# Recognition of a Cellvibrio SnoaL-like protein by a nanobody

The target is a SnoaL-like domain-containing protein from Cellvibrio.

Target sequence: MLDQPENILHEKNELLVTRFLTSIFKHQITGQEKTALFSNTLMDTLSCQGFPEFNPQTSTELSGFLNYLLDVFRQPTISINTITADDTTVLIHFRIQGNHHEEFMGLTASCGKLLLTAHIRFTLRENKISEISMYNKHVSLTTNKGYTYELTNQQDPIPQ

Starting nanobody, numbered sequentially along the chain: QVQLQESGGGLVQAGGSLRLSCAASGYTSSIRLMGWYRQAPGKEREFVAAINRGGRTFYADSVKGRFTISRDNAKNTVYLQMNSLKPEDTAVYYCAAVLSGTNNFDYWGQGTQVTVSS

The predicted pose of the binder on its target:
Amino acid sequence: MLDQPENILHEKNELLVTRFLTSIFKHQITGQEKTALFSNTLMDTLSCQGFPEFNPQTSTELSGFLNYLLDVFRQPTISINTITADDTTVLIHFRIQGNHHEEFMGLTASCGKLLLTAHIRFTLRENKISEISMYNKHVSLTTNKGYTYELTNQQDPIPQ
Amino acid sequence: QVQLQESGGGLVQAGGSLRLSCAASGYTSSIRLMGWYRQAPGKEREFVAAINRGGRTFYADSVKGRFTISRDNAKNTVYLQMNSLKPEDTAVYYCAAVLSGTNNFDYWGQGTQVTVSS
């Protein structure tokens, strides 16, 4: 039985995903450090589904999408509420909250608090991410006057 | 169907500027996002910039701060203003579009050559 090697691989896969997300959203690395992270973490060609606006198909498209998210969620706080992995996949329940600075999924920038939660499945090949699927997206906006607007998970978001 | 036509490519010295245009025709009301990719010899095609119908922009790290994408909705045309050009920006630049019903860049122009001399 190979339980110890499988447990180490599952932990390595979880660490790869969590380090990627924290480097981008928590540490907000840039420049050559970001380039090295992308080269070490992502396949050049990606298969992405369920992303708002467009599905990235390359690491440079994903970088462009992540720059957009950092413009939308200013001063972001992230959490990974659950994480499980096997030999080839990592499944997370991801949360990001920040100051709503740019239009996102049909919501005009408001200076309120924007919250996105989603399930994200990462598929790995050759110790790098090759696929990213986002699903069960939930978006809420709390305005500075305390009103809360929610969007439910649909293929296209519909304001409540 | 949608057709995309690039123009404005050419030869420019390093540090110079160039403006690319992409005109869309056909069922243009179905376009949700238009953008630019580039491909240098011997390299894979890479994302450069995109703009959605509402004017939201997306940029690759390598061009952010130097390139500006903009849109003229009345003309169904997007522009890529390229400033502070470097020899590394030498490539064929392709216009691409995302239509309603998908989130994929499925429609492509024929490309325009940009050459930045040192």

All structures and outcomes here are computed predictions, untested by experiment.

## 1. L33I

L33I has no predicted effect on binding to the target. In the starting design, which serves as the baseline, Leu33 of CDR1 rests against Phe54 in a target loop. Isoleucine keeps that contact and also reaches the target's Glu53. The two side chains are hydrophobic isomers, and either appears adequate to cover the aromatic ring. The baseline stands.

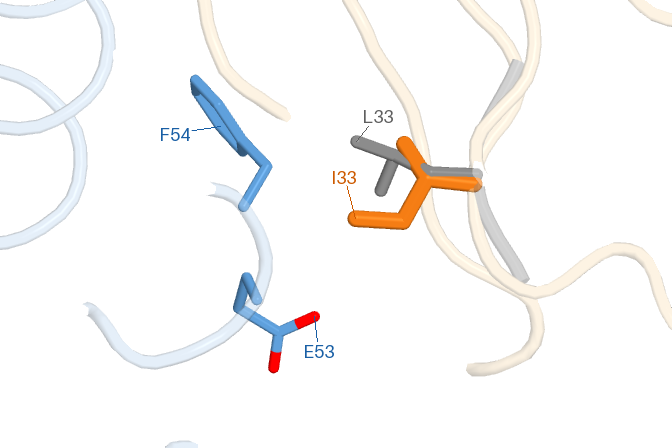
L33I beside target Glu53 and Phe54, with the old side chain in gray, the new one in orange and target residues in blue. Throughout, dashed lines are the polar contacts of just the one model drawn; some don't hold up in repeat predictions, and the text doesn't count them.

## 2. N103F

When N103F is introduced, the modelled complex is about as tight as before. Asn103 of CDR3 lies against target Glu53 and Phe54, and hydrogen-bonds to the backbone of Phe51. Its own backbone also pairs with that of target Asn55. Phenylalanine gives up the bond to Phe51 but preserves the rest, suggesting that an amide side chain is dispensable here. The change is not kept.

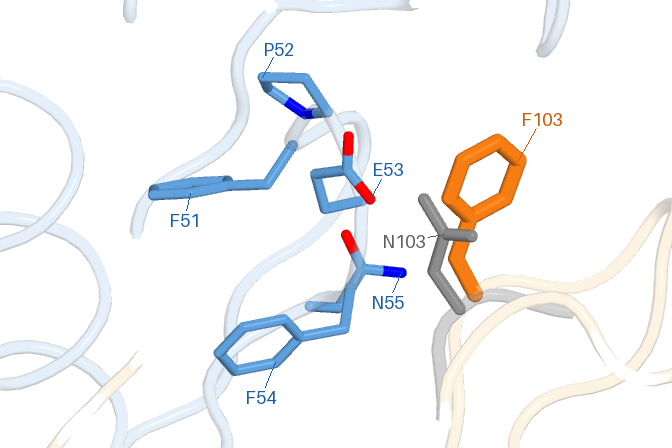
N103F and the target segment from Phe51 to Asn55.

## 3. R56F and F105L

Per the model, R56F and F105L together probably impair recognition of the target severely. In the baseline, Arg56 of CDR2 lies against target Tyr68 and Glu102, while Phe105 of CDR3 meets target Phe54. The candidate removes a positive charge from one site and an aromatic ring from the other, and it cannot be placed reliably on the target. Either change, or both, could be responsible. Neither is kept.

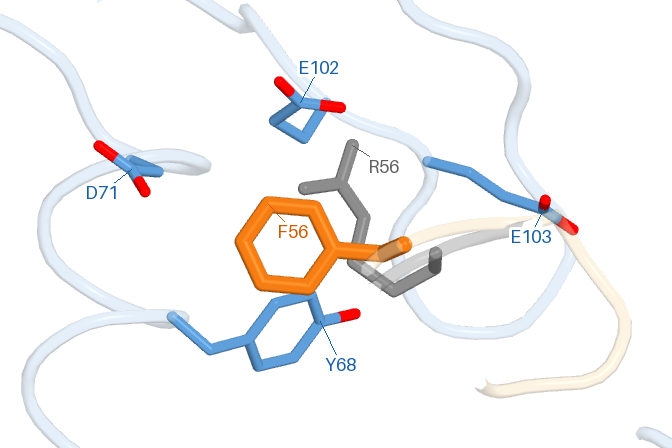
R56F with target Tyr68, Asp71, Glu102 and Glu103.

## 4. N103G

Variant N103G behaves in the prediction as a compromised binder and is set aside. Its position on the target is uncertain, so no new contacts can be described. Asparagine and phenylalanine both offer a surface to target Glu53 and Phe54, whereas glycine offers almost none. Glycine may also loosen the stretch of CDR3 that pairs with the backbone of target Asn55.

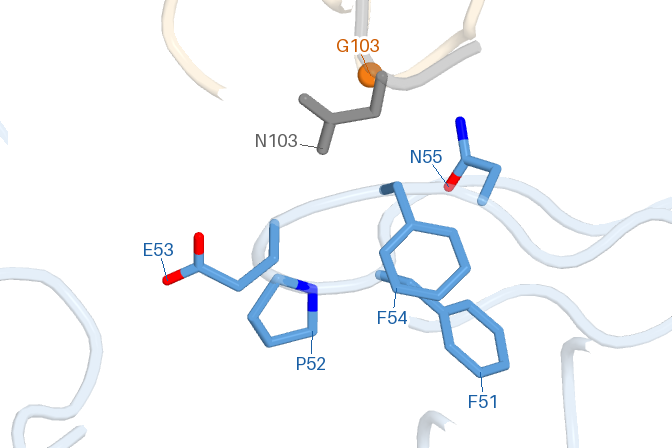
N103G alongside target Phe51, Pro52, Glu53, Phe54 and Asn55.

## 5. F58N

If F58N is made, binding to the target is likely to be much poorer. Phe58 of CDR2 bridges two parts of the target, touching the loop residues Glu53 and Phe54 and the helical Tyr68. With asparagine, no dependable arrangement of the complex emerges. A small polar amide is presumably a poor substitute for a ring with aromatic neighbors. Phe58 stays.

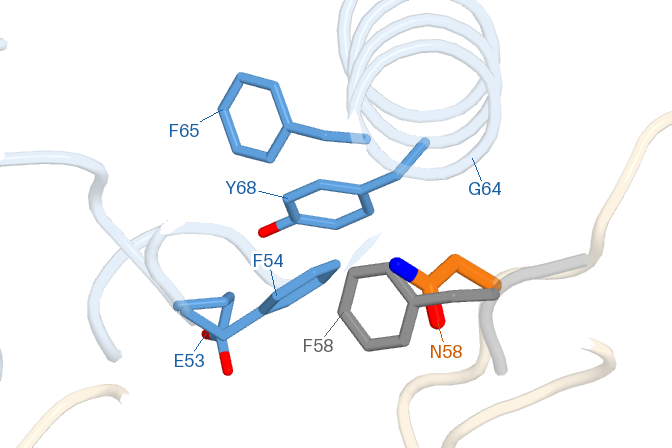
F58N among target Glu53, Phe54, Gly64, Phe65 and Tyr68.

## 6. F58V

The predicted effect of F58V is strongly unfavorable, and the binding geometry is again unresolved. Valine is hydrophobic, but it is short and branches close to the backbone. Taken with F58N, this suggests that nonpolar character alone is insufficient: spanning target Phe54 and Tyr68 seems to require the reach or flat face of the ring. The baseline is unchanged.

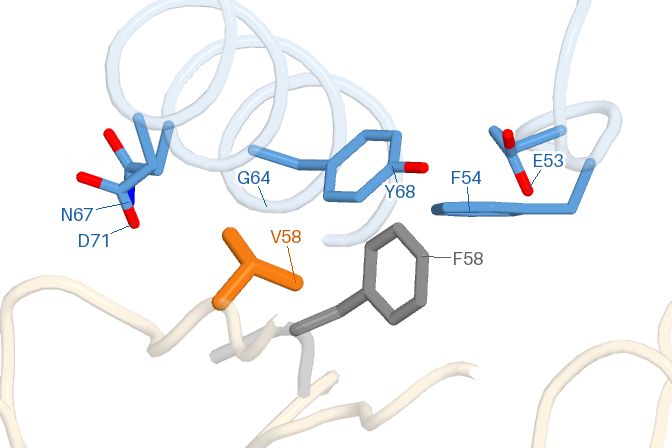
F58V with target Glu53, Phe54, Gly64, Asn67, Tyr68 and Asp71.

## 7. F105A

When F105A is introduced, the predicted complex is far weaker. Cutting the CDR3 ring back to a methyl group removes its aromatic contact with target Phe54, and the nanobody no longer settles into a clear orientation. Phe105 thus appears important in its own right and is retained. Its loss may also have contributed in candidate 3, although leucine was never examined alone.

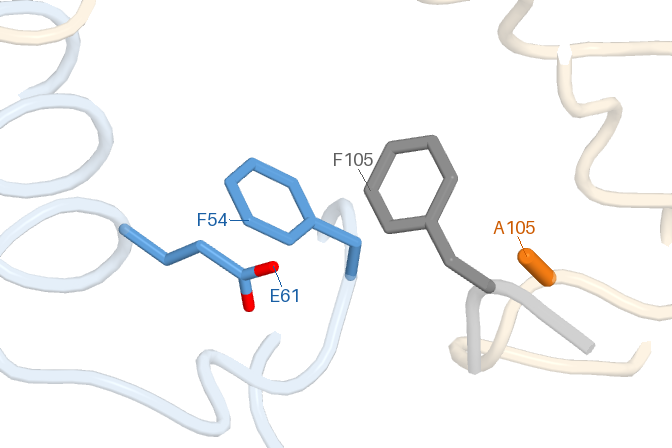
F105A near target Phe54 and Glu61.

## 8. N104T

Per the model, N104T probably enhances recognition of the target. Asn104 of CDR3 hydrogen-bonds to target Asn55, whereas threonine leans against target Gln57. Elsewhere, the nanobody's Asn103 loses its bond to Phe51 and its contact with Phe54, while its Arg56 gains a salt bridge to target Glu103. The benefit may come from the compact, branched threonine or from this wider adjustment. The candidate becomes the baseline.

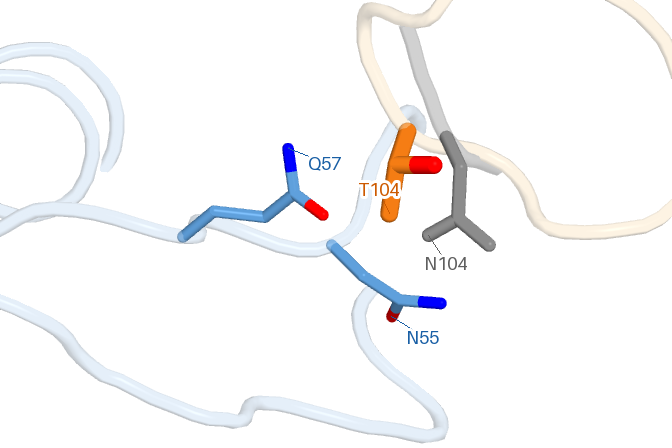
N104T beside target Asn55 and Gln57.

## 9. L33I with Thr104 in place

Variant L33I is predicted to bind about as well as the new baseline. Leu33 now touches both Glu53 and Phe54 of the target, and isoleucine does the same. The nanobody's framework residue Phe47 loses contact with target Gly64, at no evident cost. The two isomers again seem interchangeable, and leucine remains.

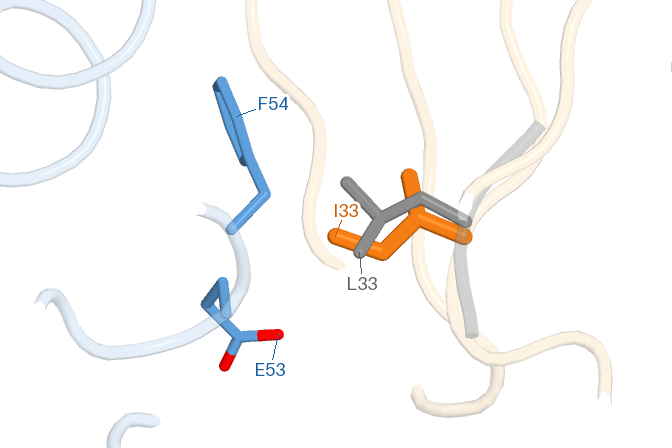
L33I with target Glu53 and Phe54.

## 10. V98I

If V98I is made, binding is likely to be poorer. Val98 of CDR3 touches target Phe54 in the baseline, as does isoleucine in the candidate. The nanobody's Asn103 recovers its contacts with Phe51 and Phe54, but its Phe47 loses a backbone hydrogen bond to target Thr60 and the contact with Gly64. The extra carbon may shift the nanobody within an already filled site. Valine is kept.

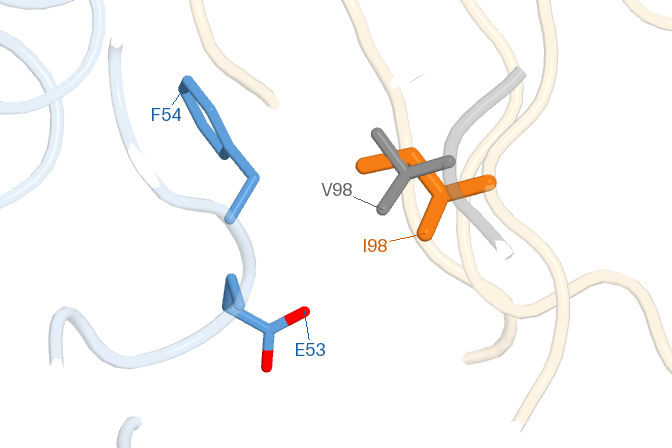
V98I next to target Glu53 and Phe54.

## 11. T102L

T102L is strongly unfavorable for predicted binding. Thr102 of CDR3 makes a backbone hydrogen bond to target Asn55. Leucine holds no lasting contact with the target, although the neighboring Asn103 now rests against Asn55. Because the lost bond belongs to the main chain, threonine may act by shaping the loop. The change is discarded.

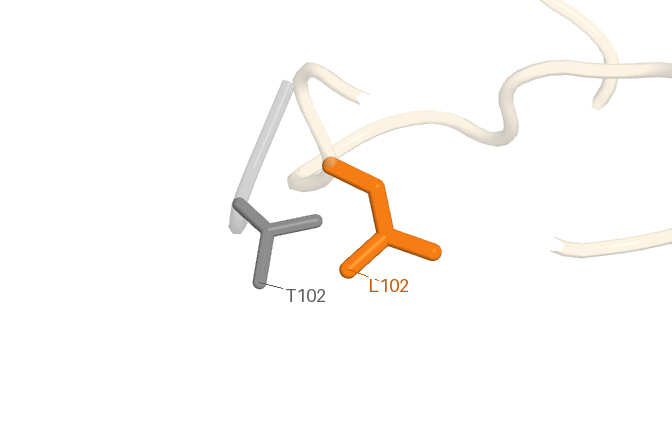
T102L, with no target residue close enough to be drawn.

## 12. L33I and R56G

When L33I and R56G are introduced together, the modelled complex is far tighter. Ile33 keeps the contacts with target Glu53 and Phe54. Arg56 had lain against target Tyr68 and formed a salt bridge with Glu103, whereas glycine only grazes Tyr68 and Glu102. The nanobody's Phe47 also loses its bond to Thr60 and its contact with Gly64.

Since L33I alone was neutral on this same baseline, the gain points to R56G, possibly in concert with Ile33. Lost contacts do not explain an improvement, but glycine may relieve crowding or let CDR2 turn more easily. Both changes enter the baseline.

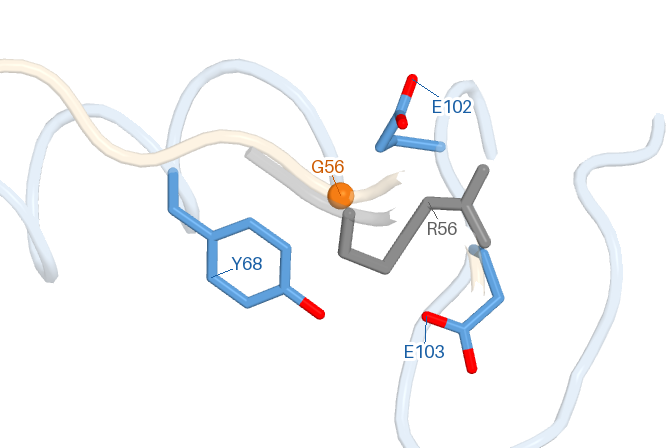
R56G with target Tyr68, Glu102 and Glu103.

## 13. D106G

Per the model, D106G probably improves recognition of the target. Neither aspartate nor glycine at this CDR3 position makes a persistent contact, so the interface offers no direct explanation. Glycine might help the adjacent Phe105 settle, or removing a negative charge might ease the approach to a glutamate-rich surface. The candidate becomes the baseline.

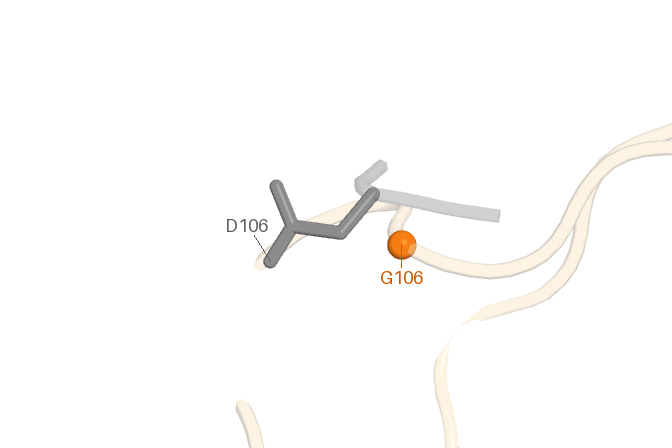
D106G, with no target residue near enough to appear.

## 14. N52R

Variant N52R behaves as a severely compromised binder in the model. Asn52 of CDR2 hydrogen-bonds to target Glu53 and Glu103, and arginine forms salt bridges with the same pair. However, the nanobody's Ile33 loses contact with Glu53, and its Lys64 with target Asn67. The charges are complementary, but the longer side chain probably disturbs the surrounding fit. Asn52 stays.

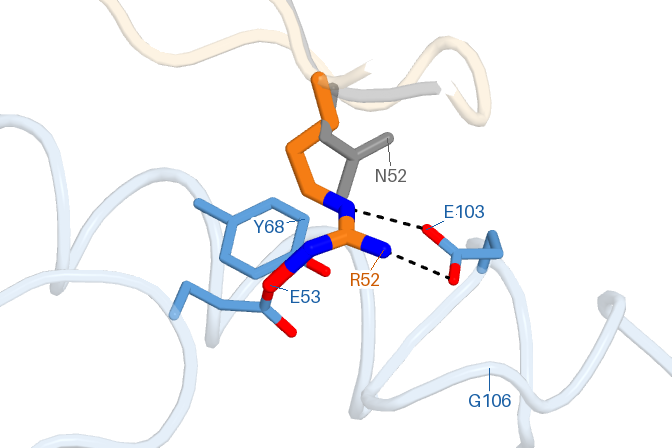
N52R among target Glu53, Tyr68, Glu103 and Gly106.

## 15. F105Y

If F105Y is made, binding is likely to be much poorer. Tyrosine fails to maintain the contact with target Phe54, and the nanobody's Thr104 parts from target Gln57. The only addition is a hydroxyl group, which may lack room or a suitable partner. With alanine also unfavorable, the site appears closely matched to phenylalanine, which is retained.

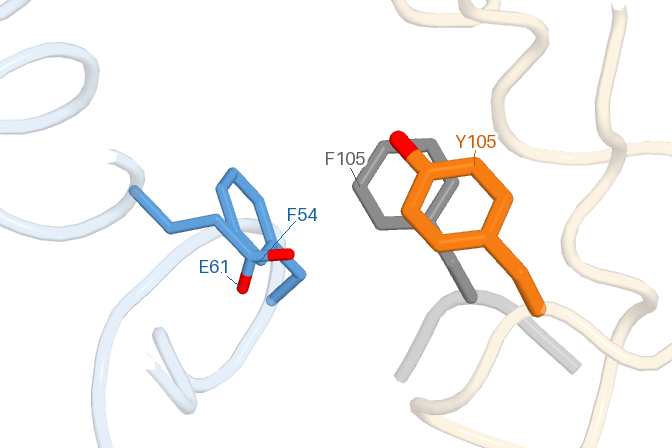
F105Y near target Phe54 and Glu61.

## 16. I33A

The predicted effect of I33A is unfavorable. Alanine does not stay in touch with target Glu53 or Phe54, and the neighboring Arg32 loses its hydrogen bond to the Glu53 backbone. New contacts form from the nanobody's Thr57 to Glu102, Val98 to Phe54 and Thr102 to Asn55, but evidently do not compensate. Position 33 seems to need the bulk of leucine or isoleucine, and Ile33 remains.

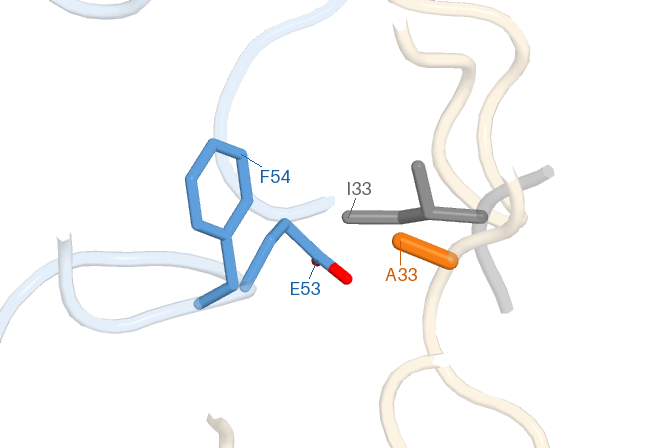
I33A beside target Glu53 and Phe54.

## 17. G54S

When G54S is introduced, the predicted strength of the complex is essentially unchanged. Gly54 of CDR2 only brushes target Glu103, while serine makes fuller contact without a hydrogen bond. There appears to be room for a small side chain but little to gain from this one. The baseline stands.

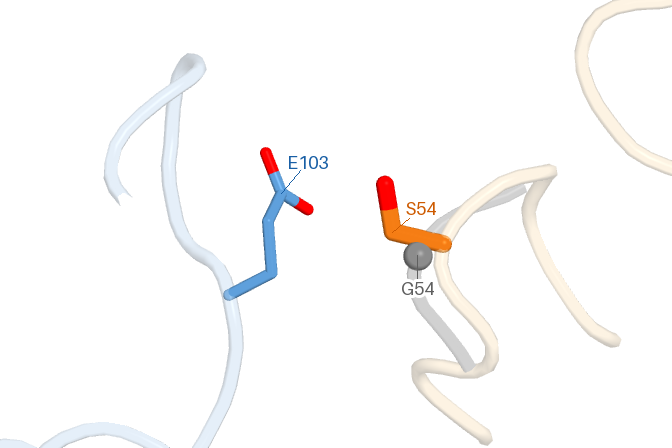
G54S next to target Glu103.

## 18. G56R

Per the model, G56R probably impairs recognition of the target severely. Where glycine scarcely meets the target, the restored arginine lies against Tyr68 and hydrogen-bonds to it. Meanwhile, the nanobody's Asn52 loses its bond to target Glu103. This reversal isolates position 56 and supports glycine as the main source of the gain in candidate 12, perhaps because a bulky residue hinders the seating of CDR2. Gly56 is kept.

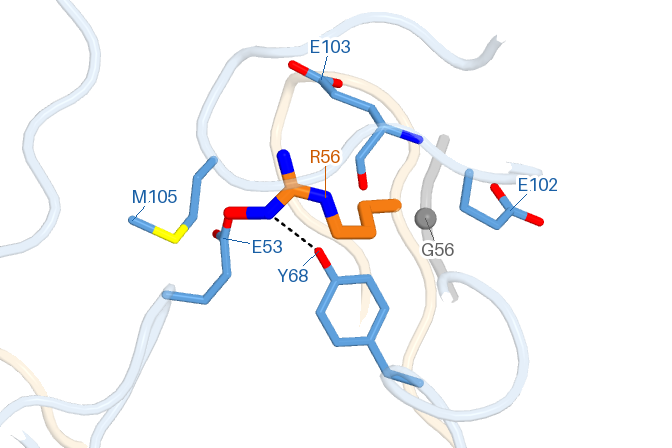
G56R with target Glu53, Tyr68, Glu102, Glu103 and Met105.

## The resulting design

The best design is candidate 13, carrying L33I, R56G, N104T and D106G. It is predicted to bind far better than the starting nanobody, and its interface is modelled with confidence.

Final sequence: QVQLQESGGGLVQAGGSLRLSCAASGYTSSIRIMGWYRQAPGKEREFVAAINRGGGTFYADSVKGRFTISRDNAKNTVYLQMNSLKPEDTAVYYCAAVLSGTNTFGYWGQGTQVTVSS

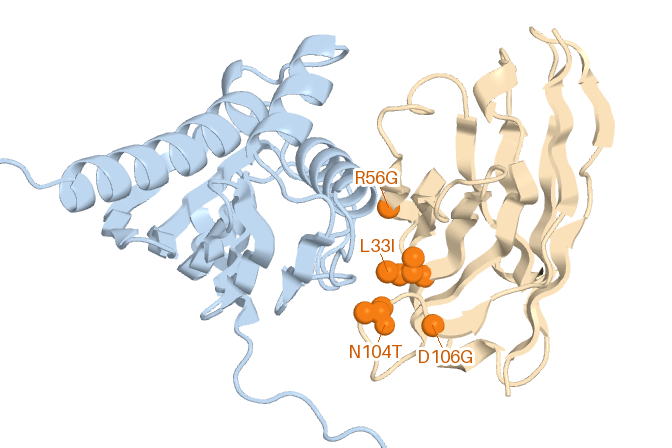
The final complex, with the target in pale blue, the nanobody in pale orange and side chains that differ from the start as orange spheres.

## What the target wants from a binder

The predictions favor a closely fitted hydrophobic group around target Phe54. The nanobody supplies it with leucine or isoleucine at position 33 and phenylalanine at 58 and 105, with Phe58 also reaching the target helix at Gly64, Phe65 and Tyr68. Nearby, valine is preferred to isoleucine at 98.

Around this core, the predictions favor compact polar residues: Asn52 for target Glu53 and Glu103, Thr104 against Gln57, and threonine over leucine at 102. Position 103 pairs with target Asn55 through its backbone and accepted asparagine or phenylalanine in the starting design. Glycine is favored at 56 and 106.

Other nanobody contacts persist from start to finish, though their residues were never varied. Arg32 bonds to the backbone of target Glu53, Tyr37 and Phe47 meet Glu61, and the Tyr59 backbone bonds to Asn67. Asp61 forms a salt bridge with Lys34 and hydrogen bonds with Ser63 and Asn67.

The predictions argue against shrinking the hydrophobic anchors, adding a hydroxyl at 105 or placing glycine at 103. They also disfavor arginine at 52 and 56, where fit appears to matter more than complementing the target's negative charge.